An aspartate on a short helix sat in the middle of the binding site, with a leucine and a second aspartate a turn away and glycine-containing loops on either side. The target was a helix-turn-helix transcriptional regulator from Eubacteriales, and the binder was an antibody Fv. All structures and outcomes here were computed, and none was checked by experiment.

Target sequence: MKLTPLRKRRVKAGMSEDLVADYLGITKGSLSMIERGHDNLRLEYAAKLSKLYKCTVDDICRDLGVL

Starting design: VH: QVQLVQSGAEVKKPGASVKVSCKASGYTFTDHSIHWVRQAPGQGLEWMGYIHPSNGNTKYNEKFKGKATMTSDTSASTAYMELSSLRSDDTAVYYCARLLDPTIISAYWGQGTTVTVSS VL: DIVMTQSPSTLSASVGDRVTITCKASQSVFKRLAWYQQKPGKAPKLLISDASNLQSGVPSRFSGSGSGTEFTLTISSLQPDDFATYFCQQYYDSPYTFGQGTKLEIK

In silico complex, binder last:
């Protein structure tokens, strides 16, 4: 199974779903849905993920197909 | 500066419950989870779980499910951990801590709360 | 659960000695490994994060290395203040487990 672009960022950072979900304060299931390209990524979470993955918010948006 | 200040020592009898508080200051309380860590006398550290104050979500180490209940009050910037059905082997120091922030890579610990359970 | 195993459990050393404490994870935790120092009656103090990142205010005689499953904490020249118990903690996957501790004692 191919990793989605956003999921690839997490895997390259050496972080589990649990760690990133815990950082965002969401469930592991919610993170998985976000990474698979389902909606509900809040701007607050995009900002936190860009800081966590050391990329731009634009990069996160590109990964999700909204740029 | 970040501070976590815990409630004072408790002495309880078996079967009772206890609620330990952890008041946070020096940061936005809802931005970070509060973790609880146990240390029995002369023993190592055990991660018990966390609460994320932004939404009340909790995660428990399976060992402490049914024993510990973690809550928070965002208006008071305070996290709580309640231990139920106390037994003598629940005697320990309980710490709250702000851990696992991989962006800042920092940790802040409360001073610990000693809970003693004796008959 | 990821099991963190420290060695040795107790270490006797003298002021000025170089000491190494190891921490072994039962599966890869990448670099998500912290080292703490704890003195009797006190909360743990973070020394090293992400395996090798020295925390502000921690003396440079402390260093950390490793990734994956094997990690080391090194104190290059022991000082009297360094006699304490040391713990590793992985924060890769929950439950975020600690090693059992290494007590560093004066010889």
């Amino acid at each position: 199974m191919k990793l989605t672009p956003l999921r690839k960022r997490r895997v390259k950072a050496g972080m589990s779903e649990d760690l990133v979900a815990d950082y965002l304060g969401i469930t592991k299931g919610s993170l998985s849905m976000i990474e698979r390209g389902h909606d509900n990524l809040r701007l607050e979470y995009a900002a936190k993920l860009s800081k966590l993955y050391k990329c731009t918010v634009d990069d996160i948006c590109r990964d999700l197909g909204v740029l | 500066q970040v501070q976590l200040v815990q409630s004072g020592a408790e002495v309880k009898k078996p079967g009772a419950s206890v609620k330990v508080s952890c008041k946070a200051s020096g940061y936005t309380f809802t931005d970070h989870s509060i973790h609880w860590v146990r240390q029995a006398p002369g023993q190592g550290l055990e991660w018990m779980g966390y609460i994320h104050p932004s939404n009340g979500n909790t995660k428990y180490n399976e060992k402490f499910k049914g024993k510990a209940t973690m809550t928070s009050d965002t208006s008071a910037s305070t996290a709580y951990m309640e231990l139920s059905s106390l037994r003598s082997d629940d005697t320990a120091v309980y710490y709250c801590a702000r851990l696992l922030d991989p962006t800042i890579i920092s940790a802040y610990w409360g001073q610990g709360t000693t809970v003693t359970v004796s008959s | 659960d990821i099991v963190m195993t420290q060695s040795p459990s107790t270490l006797s050393a003298s002021v000025g000695d170089r000491v190494t404490i190891t921490c072994k994870a039962s599966q890869s935790v990448f670099k998500r490994l912290a080292w703490y120092q704890q003195k009797p009656g006190k909360a743990p103090k973070l020394l090293i994060s992400d395996a090798s990142n020295l925390q502000s205010g921690v003396p440079s005689r402390f260093s950390g290395s490793g990734s994956g499953t094997e990690f080391t904490l090194t104190i290059s020249s022991l000082q009297p203040d360094d006699f304490a118990t040391y713990f590793c903690q992985q924060y890769y996957d929950s439950p975020y487990t600690f090693g059992q501790g290494t007590k560093l004692e004066i010889k």

Numbering runs sequentially along each chain, and binder residues are marked VH or VL. At the start, VH Y50 and VL Y96 hydrogen-bonded to that central aspartate, target D22, while VH K59 formed salt bridges with it and with target D18.

Round 1 combined VH H52Q with VL Y96L, for a predicted loss. The histidine had rested against target G25, and the tyrosine had offered target D22 a hydroxyl, which leucine lacks. The variant could not be placed reliably on the target, so its contacts were unknown and neither edit could be singled out.

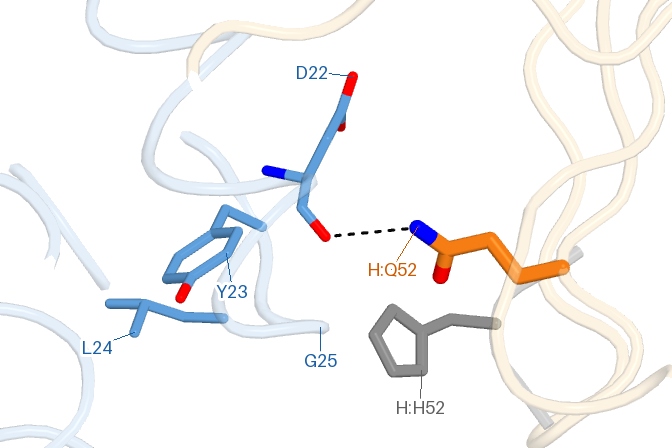
VH H52Q is shown near target D22, Y23, L24 and G25, with the old side chain gray, the new one orange and target residues blue. Each close-up shows one of several predicted models, with close polar atoms joined by dashes; the description keeps to bonds found in a majority of the models.

In round 2, VL F30N gave a predicted gain and became the best design so far. Both side chains lay against target G14 from CDR-L1. Elsewhere, VL Y96 gained a hydrogen bond to the target D18 backbone, and VL Y92 left target G14. A small polar residue may suit this glycine loop better, though the contacts did not settle why.

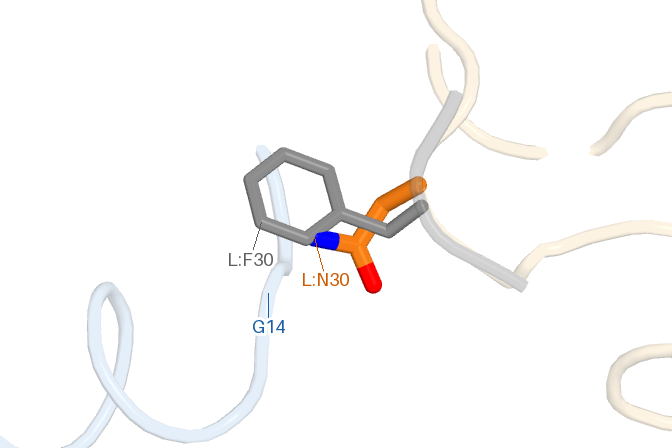
VL F30N is shown beside target G14.

Round 3 tried VL S94Q, which the calculation strongly disfavored. The CDR-L3 serine had hydrogen-bonded to target D18, and with glutamine no dependable binding arrangement emerged. Glutamine can also donate hydrogen bonds, so its extra length was plausibly the problem.

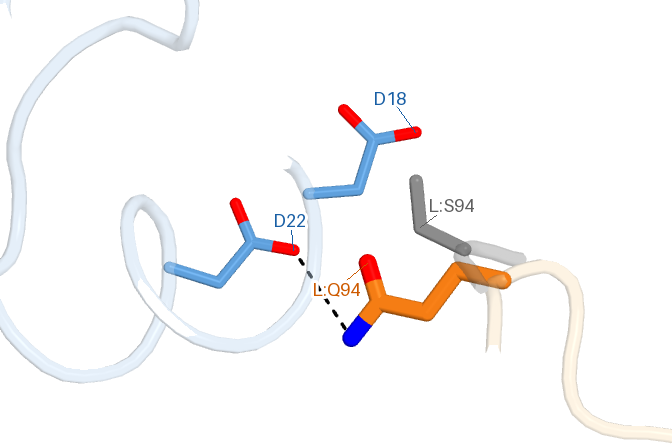
VL S94Q is shown with target D18 and D22.

Round 4, VH T103M, left predicted binding about the same. In CDR-H3, threonine had only grazed target Y23, whereas the longer methionine leaned on target K51. The new contact brought no clear benefit, and threonine stayed.

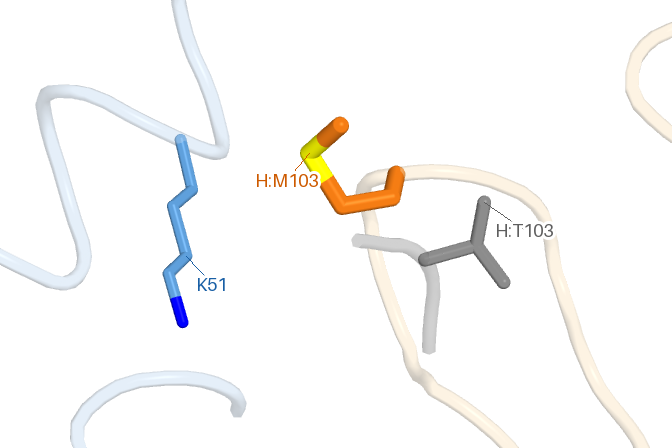
VH T103M is shown near target K51, with the old binder laid onto the new pose.

Round 5 paired VH H52Y with VL D93N and produced a better predicted binder, so both were carried forward. In CDR-H2, tyrosine kept the histidine's contact with target G25, reached target L24 and hydrogen-bonded to target K48. In CDR-L3, asparagine kept the bond to target S16 while removing a negative charge near target D18, probably easing repulsion. New backbone hydrogen bonds also linked VH D31 to target K48 and VL S94 to target D18. This round alone could not divide the credit.

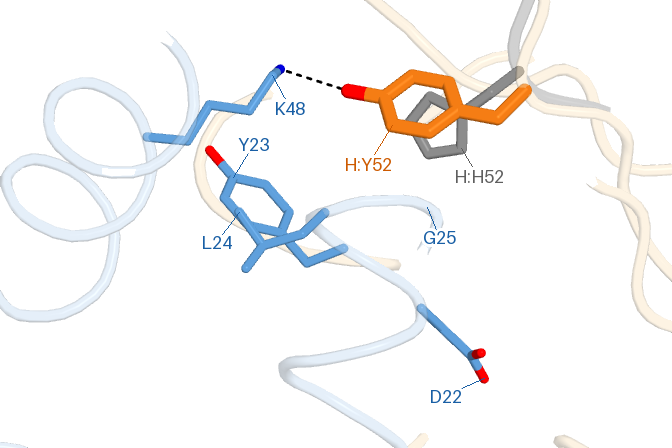
VH H52Y is shown with target D22, Y23, L24, G25 and K48.

In round 6, VL Y91W and VL Y92R together were predicted to destabilize the complex. Tryptophan, like the tyrosine before it, merely brushed target L19. Arginine preserved the backbone hydrogen bond to target S16 but lost the ring's contact with target M15, and VL N30 parted from target G14. A looser fit along this target loop may explain the result.

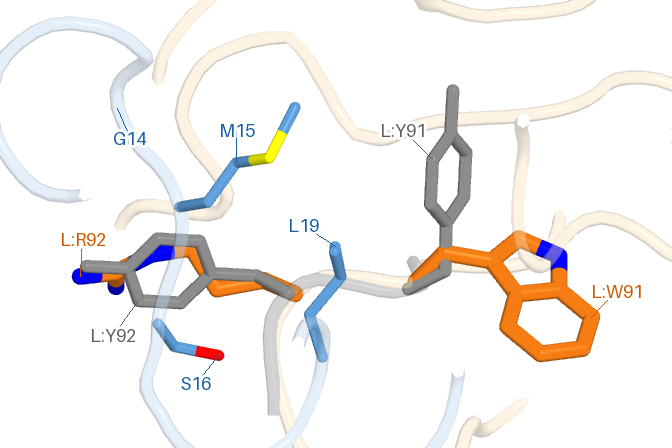
VL Y91W and Y92R are shown with target G14, M15, S16 and L19.

Round 7 introduced VH P102V and VH I104R, giving a poorer predicted binder. Proline had sat against target K51, while valine only skimmed target Y23 and L52. Isoleucine had covered target L19 and Y23, but arginine found no lasting partner, and VH D101 lost its bond to target Y23. A charged residue probably suited that hydrophobic patch poorly, although removing the rigid proline could also have mattered.

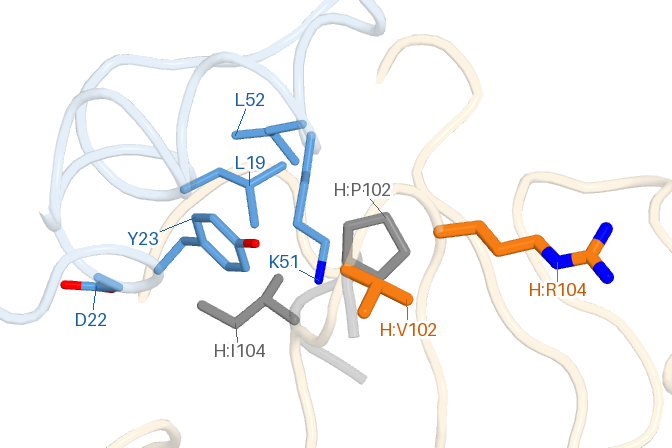
VH P102V and I104R are shown with target L19, D22, Y23, K51 and L52.

Round 8, VH Y50A, brought a large predicted loss. The CDR-H2 tyrosine had both pressed against target D22 and hydrogen-bonded to it, and alanine did neither. VH Y52 picked up contacts with that aspartate but gave up target L24 and K48, suggesting that the missing ring disturbed its neighbors too.

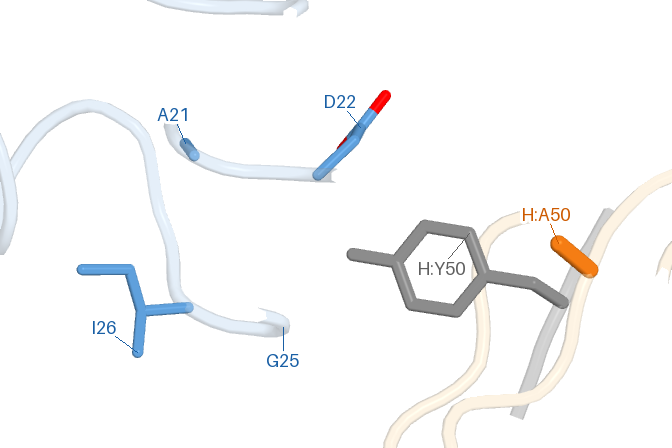
VH Y50A is shown with target A21, D22, G25 and I26.

In round 9, VH Y50T made the design much less likely to bind, by the model. Threonine carries a hydroxyl, yet it made no consistent contact with the target, and CDR-H3 contacts shifted as well. Together with the alanine result, this suggested that the position needed tyrosine's reach to engage target D22.

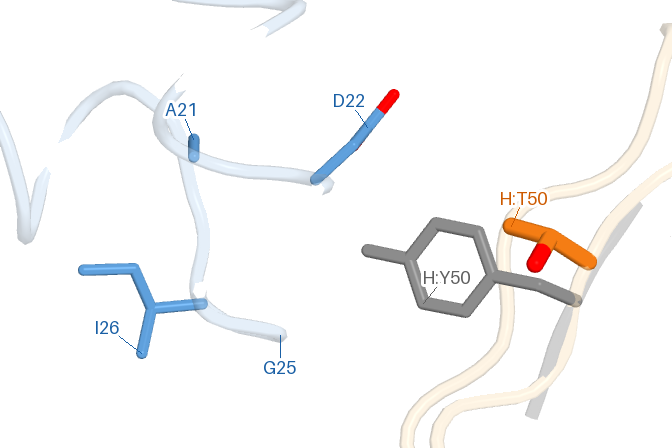
VH Y50T is shown with target A21, D22, G25 and I26.

Round 10 tried VH T103S, which was favored by the calculation and became the best design so far. Serine gave up even threonine's faint touch on target Y23, so any benefit was probably indirect. VH L100 settled against target L19 and D22, and VL S94 gained a hydrogen bond to target D18. These may have outweighed the bonds lost between VH D101 and target Y23 and between VL Y96 and the target D18 backbone.

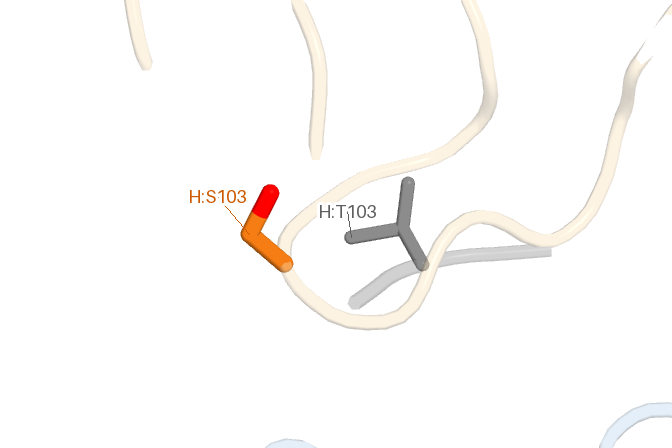
VH T103S is shown with the old binder laid onto the new pose and no target residue close enough to draw.

Round 11 made the reversal VH Y52H, a predicted loss. Histidine still met target G25 but reached neither target L24 nor K48. This isolated one edit from round 5 and supported the idea that tyrosine's longer ring and hydroxyl contributed in their own right.

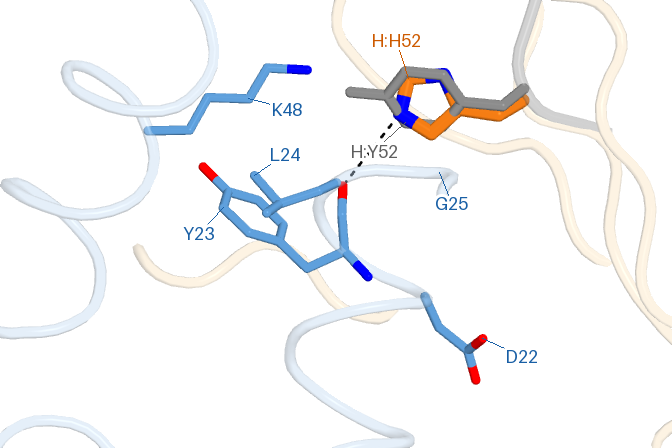
VH Y52H is shown with target D22, Y23, L24, G25 and K48.

In round 12, VH Y52R with VL Y96F yielded a far poorer predicted binder. One edit put a positive charge where tyrosine had bonded to target K48, and the other removed a hydroxyl that had bonded to target D22. Either could have hurt, but the modelled complex was too uncertain to reveal new contacts.

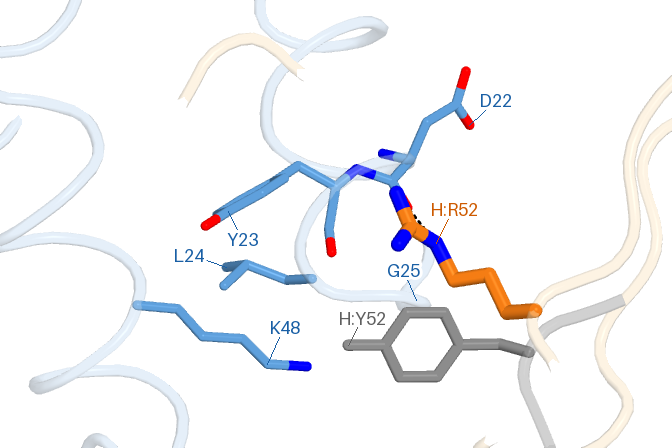
VH Y52R is shown with target D22, Y23, L24, G25 and K48.

Round 13 tested VL Y96L alone, and it was predicted to destabilize the complex greatly. The CDR-L3 tyrosine had lain across target L19 and D22 and hydrogen-bonded to the latter, whereas leucine held on to neither. Hydrophobic bulk alone apparently could not replace the ring and its hydroxyl.

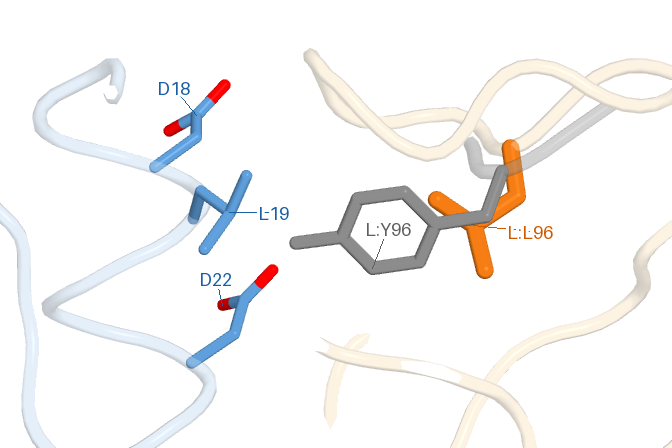
VL Y96L is shown with target D18, L19 and D22.

Round 14, VH L99N, was roughly neutral in the calculation and was not kept. Leucine had made no regular target contact, and asparagine just reached target Y23. The surrounding CDR-H3 gained contacts with target D22, Y23 and L52, while VH L100 left the target and VL S94 lost a bond to target D18. The exchanges seemed to cancel.

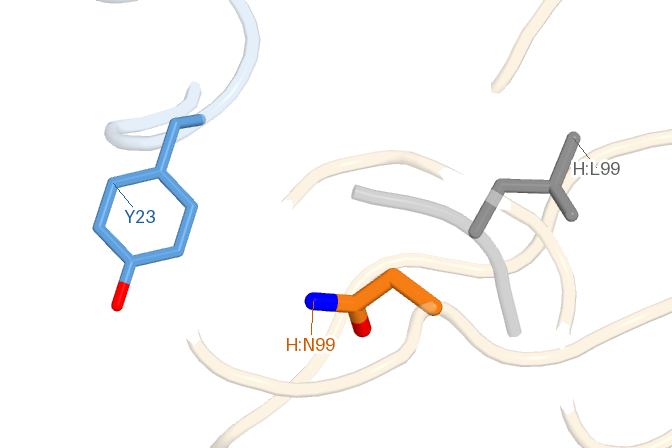
VH L99N is shown beside target Y23.

In round 15, the calculation disfavored VL Y91N. Both residues made only glancing contact with target L19, so direct contacts explained little. VH L100 did lose its contact with target D22, hinting that the tyrosine helped support the neighboring loop.

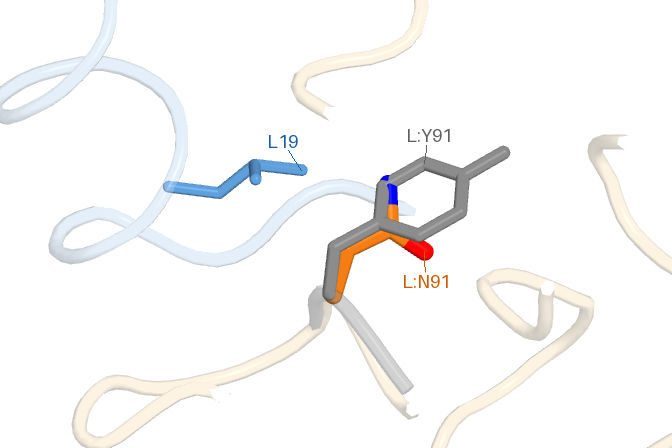
VL Y91N is shown beside target L19.

Round 16 combined VL R32N and VL Y96K, for a large predicted loss. In CDR-L1, arginine had hydrogen-bonded to the backbone of target A13 and G14 and lain along target L19, while the shorter asparagine scarcely reached that surface. Lysine formed a salt bridge with target D22 but lost the tyrosine's close fit against target L19 and D22. The new charge pair did not rescue the variant, though the loss could not be assigned to one edit.

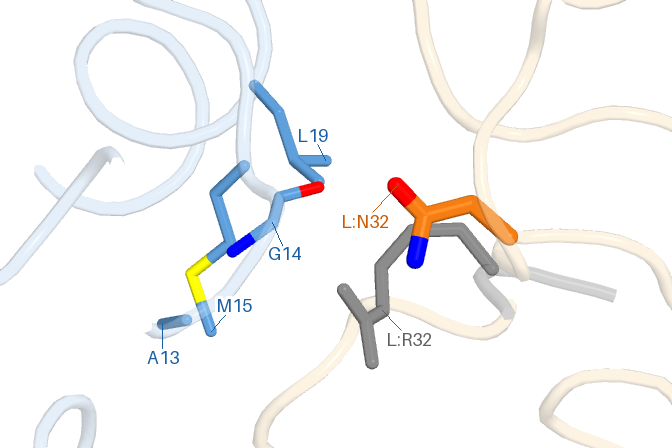
VL R32N is shown with target A13, G14, M15 and L19.

The best design overall came from round 10. It carried VH H52Y, VH T103S, VL F30N and VL D93N, and was a far better predicted binder than the start, with a confidently modelled interface.

Final design: VH: QVQLVQSGAEVKKPGASVKVSCKASGYTFTDHSIHWVRQAPGQGLEWMGYIYPSNGNTKYNEKFKGKATMTSDTSASTAYMELSSLRSDDTAVYYCARLLDPSIISAYWGQGTTVTVSS VL: DIVMTQSPSTLSASVGDRVTITCKASQSVNKRLAWYQQKPGKAPKLLISDASNLQSGVPSRFSGSGSGTEFTLTISSLQPDDFATYFCQQYYNSPYTFGQGTKLEIK

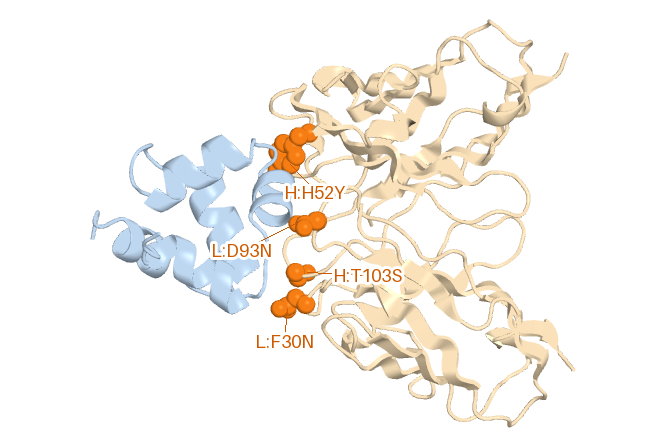
The whole final complex is shown with the target pale blue, the binder pale orange and the side chains that differ from the start as orange spheres.

Against this target, the predictions favored tyrosines at VH 50 and VL 96, each giving target D22 a ring and a hydrogen bond. VH K59, never varied, paired with both target aspartates. Near target D18, they favored a short hydrogen-bond donor at VL 94 and perhaps a neutral residue at VL 93, although that edit was never tested alone. A tyrosine at VH 52 extended the interface to target L24 and K48. Along the target's A13 to S16 stretch, the preferred set was a small polar VL N30, a long backbone-binding VL R32 and an aromatic VL Y92, the latter two judged only from paired edits. CDR-H3 did best with a small serine at VH 103 amid nonpolar L100, P102 and I104.

The predictions argued against shrinking the tyrosines, even the scarcely contacting VL Y91, and against lengthening VL S94. Every variant that traded a ring or hydrophobic side chain for a positive charge also fared worse, albeit always alongside a second edit. Despite its aspartates, this site appeared to reward close-fitting rings and well-placed hydrogen bonds more than added charge.